The target was the lipid/polyisoprenoid-binding YceI-like domain-containing protein from Mycobacteriaceae.

Target sequence: MSALHALLNDPGAVGTWQLVPARSSVRFKNKTFWGLATVTGKFGDVSGAGQIGANAAVSGRLDIRASSLKTGIGKRDEHLRSADFFDVENHPDIHVEVSALEPTGSDTASLTGTITVRGVRQPLPLSATVTPLGDGTVQVSAQAVVDRTTFGVSGNMIGMMPVTTTLLADIVFAKA

Starting minibinder: EEEEFETLEEKAQFIFEVMDEAYEDEGKEYPYNKENVLEMISDLPEAIINLIVKRLWKIRKELRARKRRRQ

Every structure and binding outcome described here was computed by a model, and none was measured.

The first design carried I48V, in the binder's third helix, where I48 rested against target L36. The mutation left predicted binding about unchanged, and the starting design remained the current lead. V48 still reached L36, which suggested that this hydrophobic contact did not need isoleucine's extra carbon.

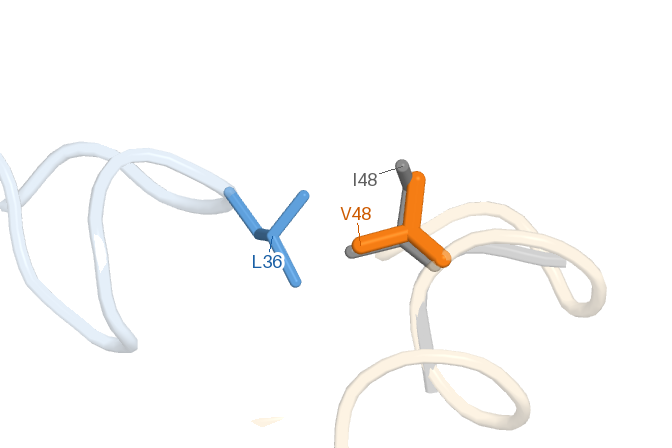
I48V beside target L36, with the old side chain in gray, the new one in orange and the target residue in blue. The close-ups each come from a single predicted structure, whose polar contacts are dashed; the discussion ignores those that don't recur across predictions.

Y30N changed a residue in the loop after the binder's first helix that had no steady contact with the target. Of the current lead and the variant, the better predicted binder was the variant, which became the lead. N30 made no lasting contact either. Elsewhere, binder A22 gained target I158, while binder M19 lost target M160 and binder E26 lost target M157. The loop may have influenced how the first helix sat, but the contacts did not explain the gain.

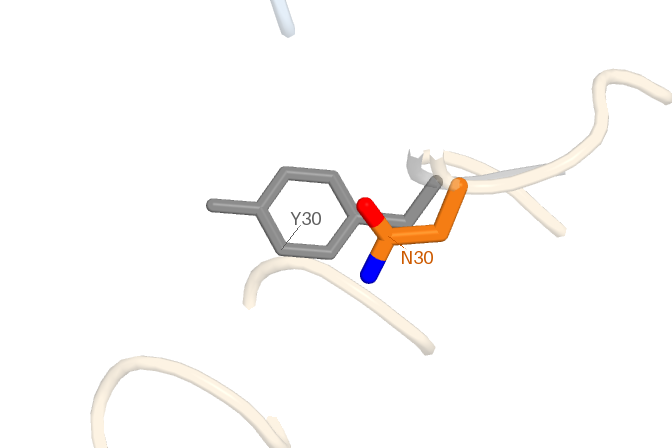
Y30N, with no target residue near enough to be drawn.

M19F fell in the first helix, where M19 now lay against target M157. With this mutation in the binder, predicted affinity rose, and it was carried forward alongside Y30N. F19 packed against target F33, M157 and M160, while binder A22 lost target I158. An aromatic ring pairs well with both phenylalanine and methionine, and it probably filled this hydrophobic patch better than the thinner, flexible methionine had.

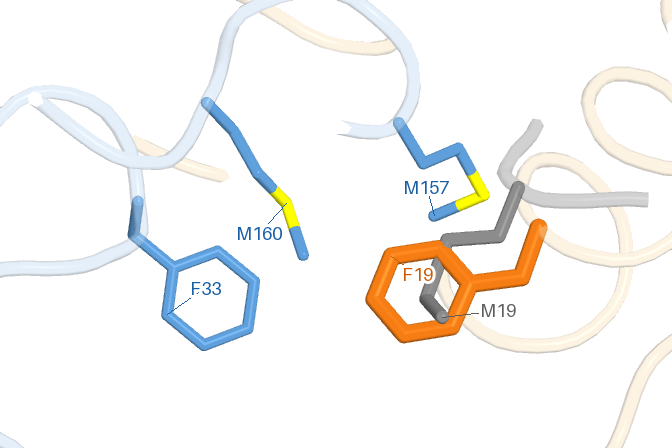
M19F among target F33, M157 and M160.

The next design combined K28R, P31N, I41L and L44N. In the binder's loops, K28 grazed target D84, P31 lay against target H79 and L44 against target A37, while I41 in the second helix met target F33. So mutated, the binder was expected to bind less strongly, and the design was dropped. R28 formed a salt bridge with D84, but L41 had no steady partner, N31 only brushed target K75, and N44 only skimmed target L36 and A37. The lost nonpolar packing may have outweighed the new charge pair, though no one mutation could be blamed.

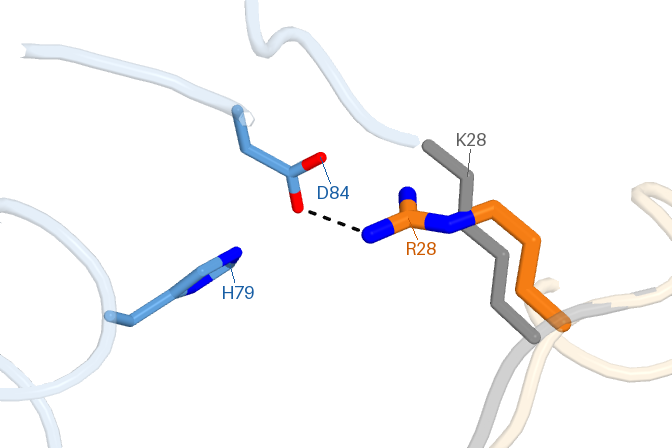
K28R with target H79 and D84.

I59T altered a third-helix residue that touched target W34 and I158. The change seemed to do little to predicted binding, and the current lead stood. T59 kept I158 and let go of W34. Binder R55 and L56 also lay along that tryptophan, which may have made the contact from position 59 dispensable.

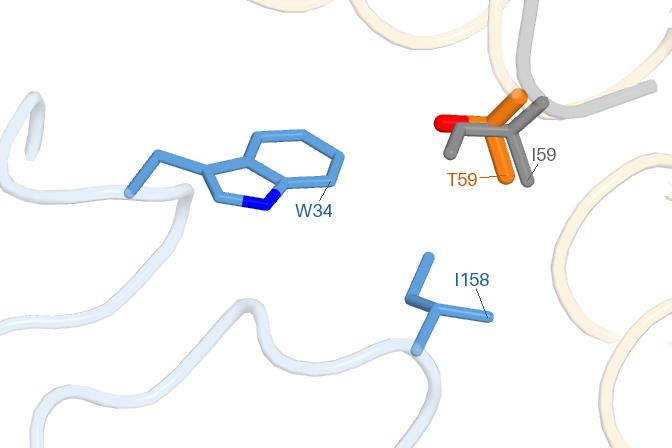
I59T near target W34 and I158.

A22I enlarged a first-helix residue that sat against target M157. Once it was introduced, the modelled interaction weakened, and alanine was retained. I22 met target I158 instead. Binder F19 and Y23 also picked up I158, while Y23 lost M157 and binder I59 lost I158. A bulky, branched side chain here plausibly pushed the helix out of its seat on M157.

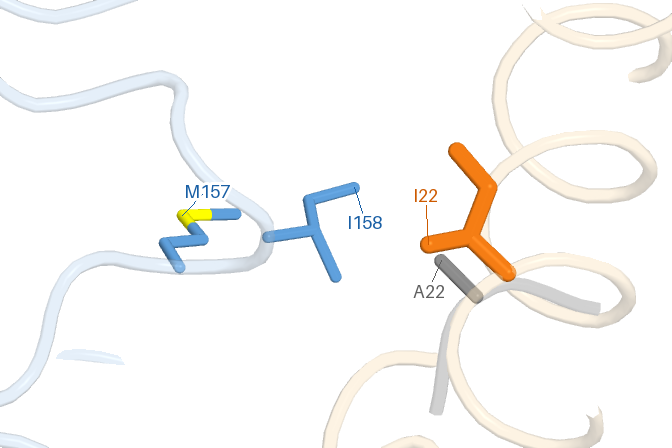
A22I with target M157 and I158.

A22S, P31I, R55L and I59T were made together. Binder A22 had touched target M157 and binder P31 target H79. In the third helix, R55 and I59 had both met target W34, with I59 also on target I158. The set weakened predicted binding and was not kept. S22 moved to I158, I31 touched target K75 as well as H79, L55 stayed on W34, and T59 only grazed its former partners. Binder F19 gained I158 and binder Y32 gained M157, while binder Y23 again lost M157. The resemblance to A22I suggested a similar shift of the first helix, although the cause was not isolated.

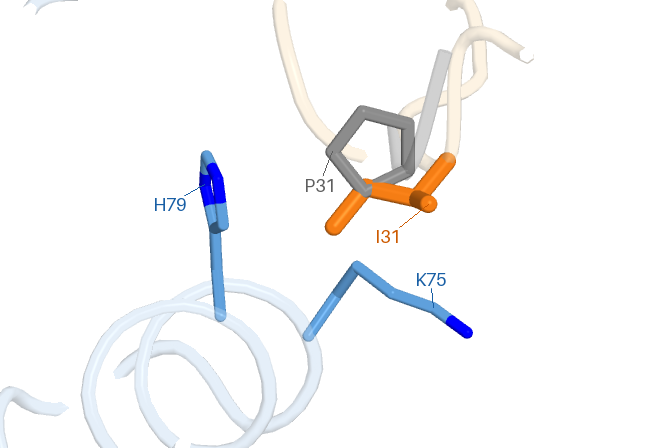
P31I beside target K75 and H79.

Y32H replaced a binder loop tyrosine that lay across target K75, R76 and H79 and hydrogen-bonded to H79. Neither the current lead nor the variant was clearly the better predicted binder, so tyrosine stayed. H32 made only glancing contact with H79, and binder M40 gained target F33. That new packing may have compensated, or the tyrosine may have contributed less than its contacts implied.

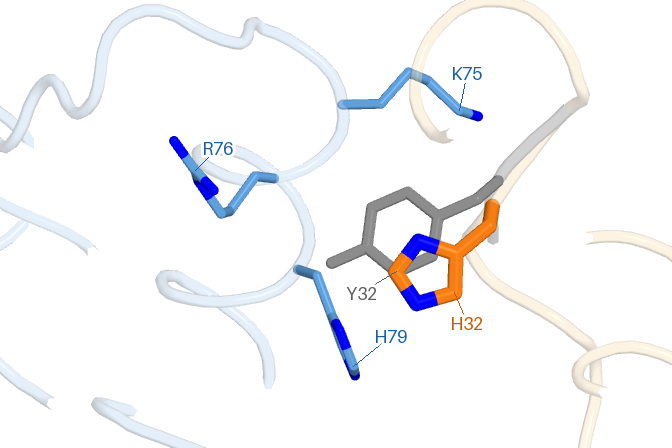
Y32H with target K75, R76 and H79.

E39M lay in the second helix, where E39 leaned on target I73. With methionine in place, computed affinity held about level, and the current lead was unchanged. M39 touched the same isoleucine. The nonpolar stem of glutamate apparently served this contact as well as a fully hydrophobic side chain did.

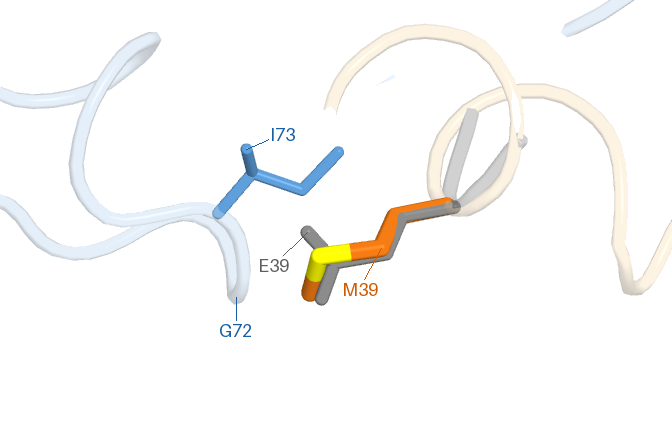
E39M next to target G72 and I73.

Another design brought together F19I, Y32K, M40Y and I52Y. Binder F19 had contacted target F33, M157 and M160, and binder Y32 had held target K75, R76 and H79. M40 in the second helix had met target I73, and I52 in the third had met target F33 and L36. With these mutations, the binder was predicted to bind far less strongly, and the design was discarded. It could not be placed reliably on the target, so no new contacts could be read. Removing the ring at 19 while putting larger tyrosines at 40 and 52 may have spoiled the hydrophobic fit, and K32 could have been repelled by K75 and R76. Their separate effects remained unknown.

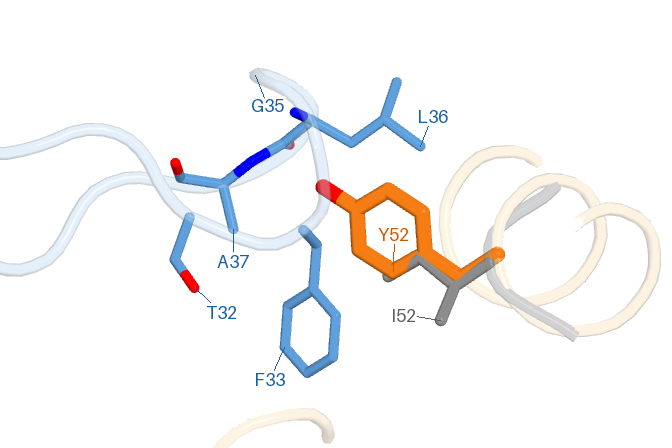
I52Y, with the variant laid onto the earlier design's pose, among target T32, F33, G35, L36 and A37.

K28F changed the binder loop lysine that lightly touched target D84. The change seemed to hurt predicted binding badly, and lysine was kept. F28 found no stable partner, and binder F19, A22 and Y23 all traded target M157 for I158. A positive charge near D84 may have helped position the binder even without close contact. The earlier design containing K28R had kept that charge and still lost ground, but its other mutations made it a poor test of the idea.

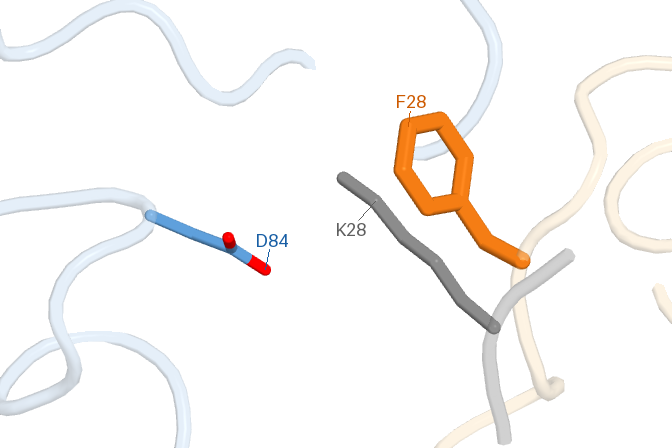
K28F with target D84.

A22G, N36D, L56M and I59T came as one design. Binder A22 had rested on target M157, and N36 in the second helix on target K75. In the third helix, L56 had touched target W34, and I59 both W34 and target I158. Once these were introduced, the modelled interaction strengthened, and all four passed into the current lead. M56 spanned target F33, W34 and I158, D36 stayed against K75, and T59 kept only I158. G22 brushed M157 and I158, and binder E26 regained M157. Flexible methionine may have fitted the hydrophobic cluster better, and aspartate may have complemented the charge of K75, although no salt bridge appeared there. I59T had been about neutral alone, but the gain could not be assigned to any single mutation.

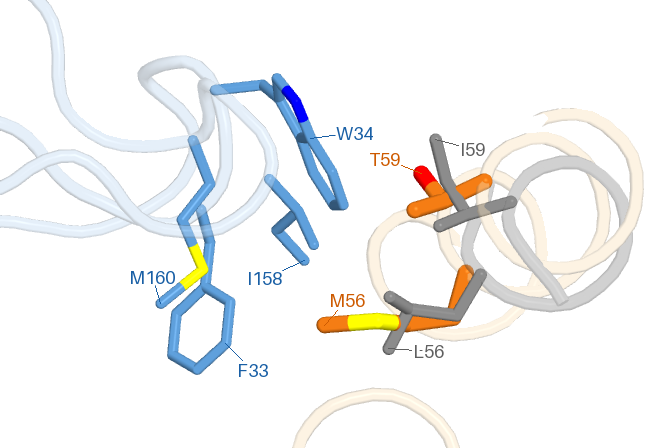
L56M and I59T with target F33, W34, I158 and M160.

I41K changed the second-helix isoleucine that lay against target F33. It greatly weakened predicted binding and was not adopted. K41 still reached F33, but binder Y23 and E26 lost target M157. Target I158 lost binder M56 and met binder F19 and Y23 instead. A charged group was probably costly to bury in these hydrophobic surroundings, and accommodating it may have displaced the rest of the interface.

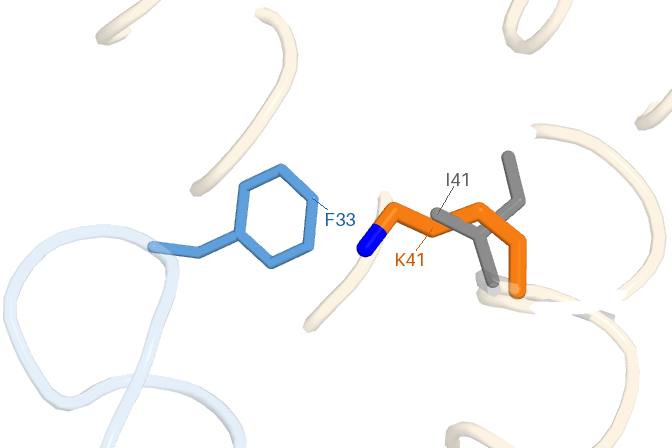
I41K beside target F33.

E39S returned to the binder glutamate that leaned on target I73. Between the current lead and this variant, the predictions favored neither, and glutamate stayed. S39 also contacted I73. With charged, hydrophobic and small polar residues all faring alike, the position appeared to ask little of its side chain.

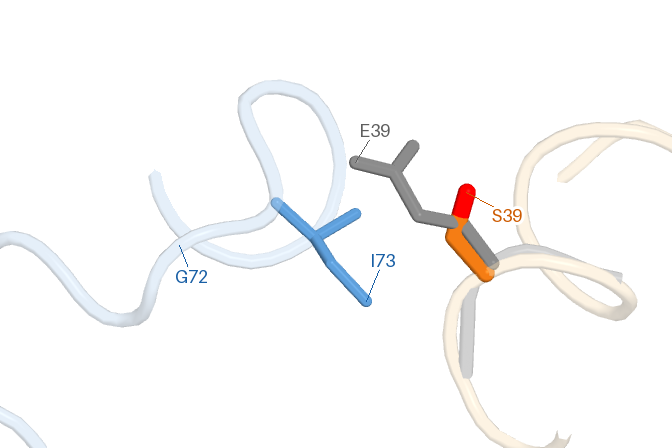
E39S next to target G72 and I73.

D36W replaced the second-helix aspartate that sat against target K75. When tryptophan was put there, predicted affinity fell, and the current lead kept D36. W36 spread over target I73, G74, K75 and R76. As with I41K, however, binder Y23 and E26 lost target M157, and binder F19 and Y23 took the place of M56 on target I158. The large ring may have levered the binder out of position, and losing a negative charge beside K75 and R76 may have added to the cost.

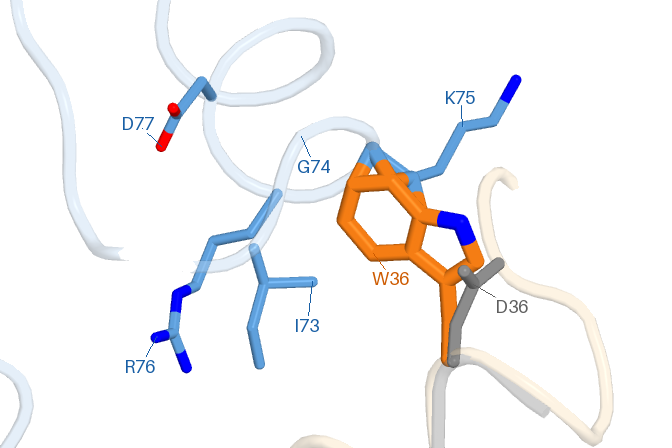
D36W along target I73, G74, K75, R76 and D77.

T59V exchanged a hydroxyl for a methyl group on the third-helix residue that touched target I158. With this mutation, the binder was expected to bind about as strongly, so threonine remained. V59 reached target W34 as well as I158. This mirrored I59T and suggested that a W34 contact from this position added little.

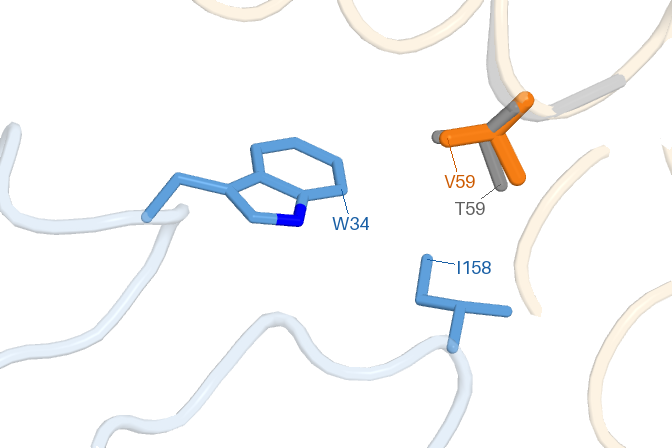
T59V near target W34 and I158.

The best design overall carried M19F, A22G, Y30N, N36D, L56M and I59T. It was predicted to bind far better than the starting design, and its interface was modelled with confidence, including a salt bridge from binder K28 to target D84.

Final sequence: EEEEFETLEEKAQFIFEVFDEGYEDEGKENPYNKEDVLEMISDLPEAIINLIVKRMWKTRKELRARKRRRQ

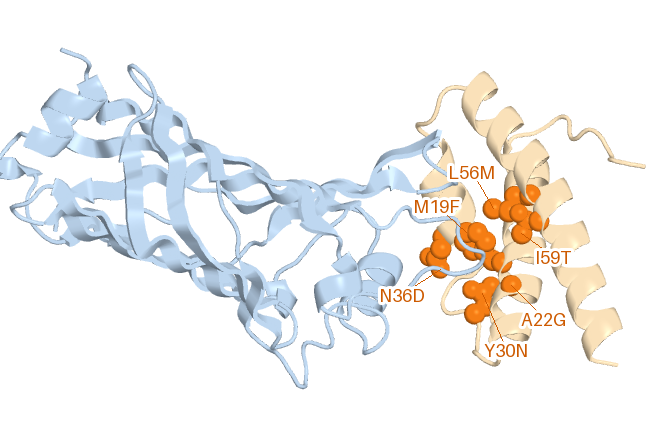
The whole final complex, with the target in pale blue, the binder in pale orange and the side chains that differ from the start as orange spheres.

The predictions favored a binder that covered the target's hydrophobic F33, W34, L36, M157, I158 and M160 with well-fitted nonpolar side chains. Phenylalanine at binder position 19 had the most direct support. The best design also placed I41 and I52 on target F33, L44 on target A37, I48 and L51 on target L36, and M56 across target F33, W34 and I158, though M56 was only tested with other mutations. Around that patch, the favored binder had lysine at 28 near target D84 and asparagine rather than tyrosine at 30, for reasons that stayed unclear. A very small residue at 22 and aspartate at 36 near target K75 were favored as part of a group. Binder positions 39, 48 and 59 tolerated the substitutions tried singly, and 32 accepted histidine.

The predictions disfavored lysine at binder position 41, phenylalanine at 28, bulk at 22 or 36, and the combined replacement of F19, Y32, M40 and I52. The recurring warning sign was binder Y23 leaving target M157 as binder F19 picked up target I158. Every design that showed this shift was predicted to bind more weakly, even when the mutated residue itself touched more of the target.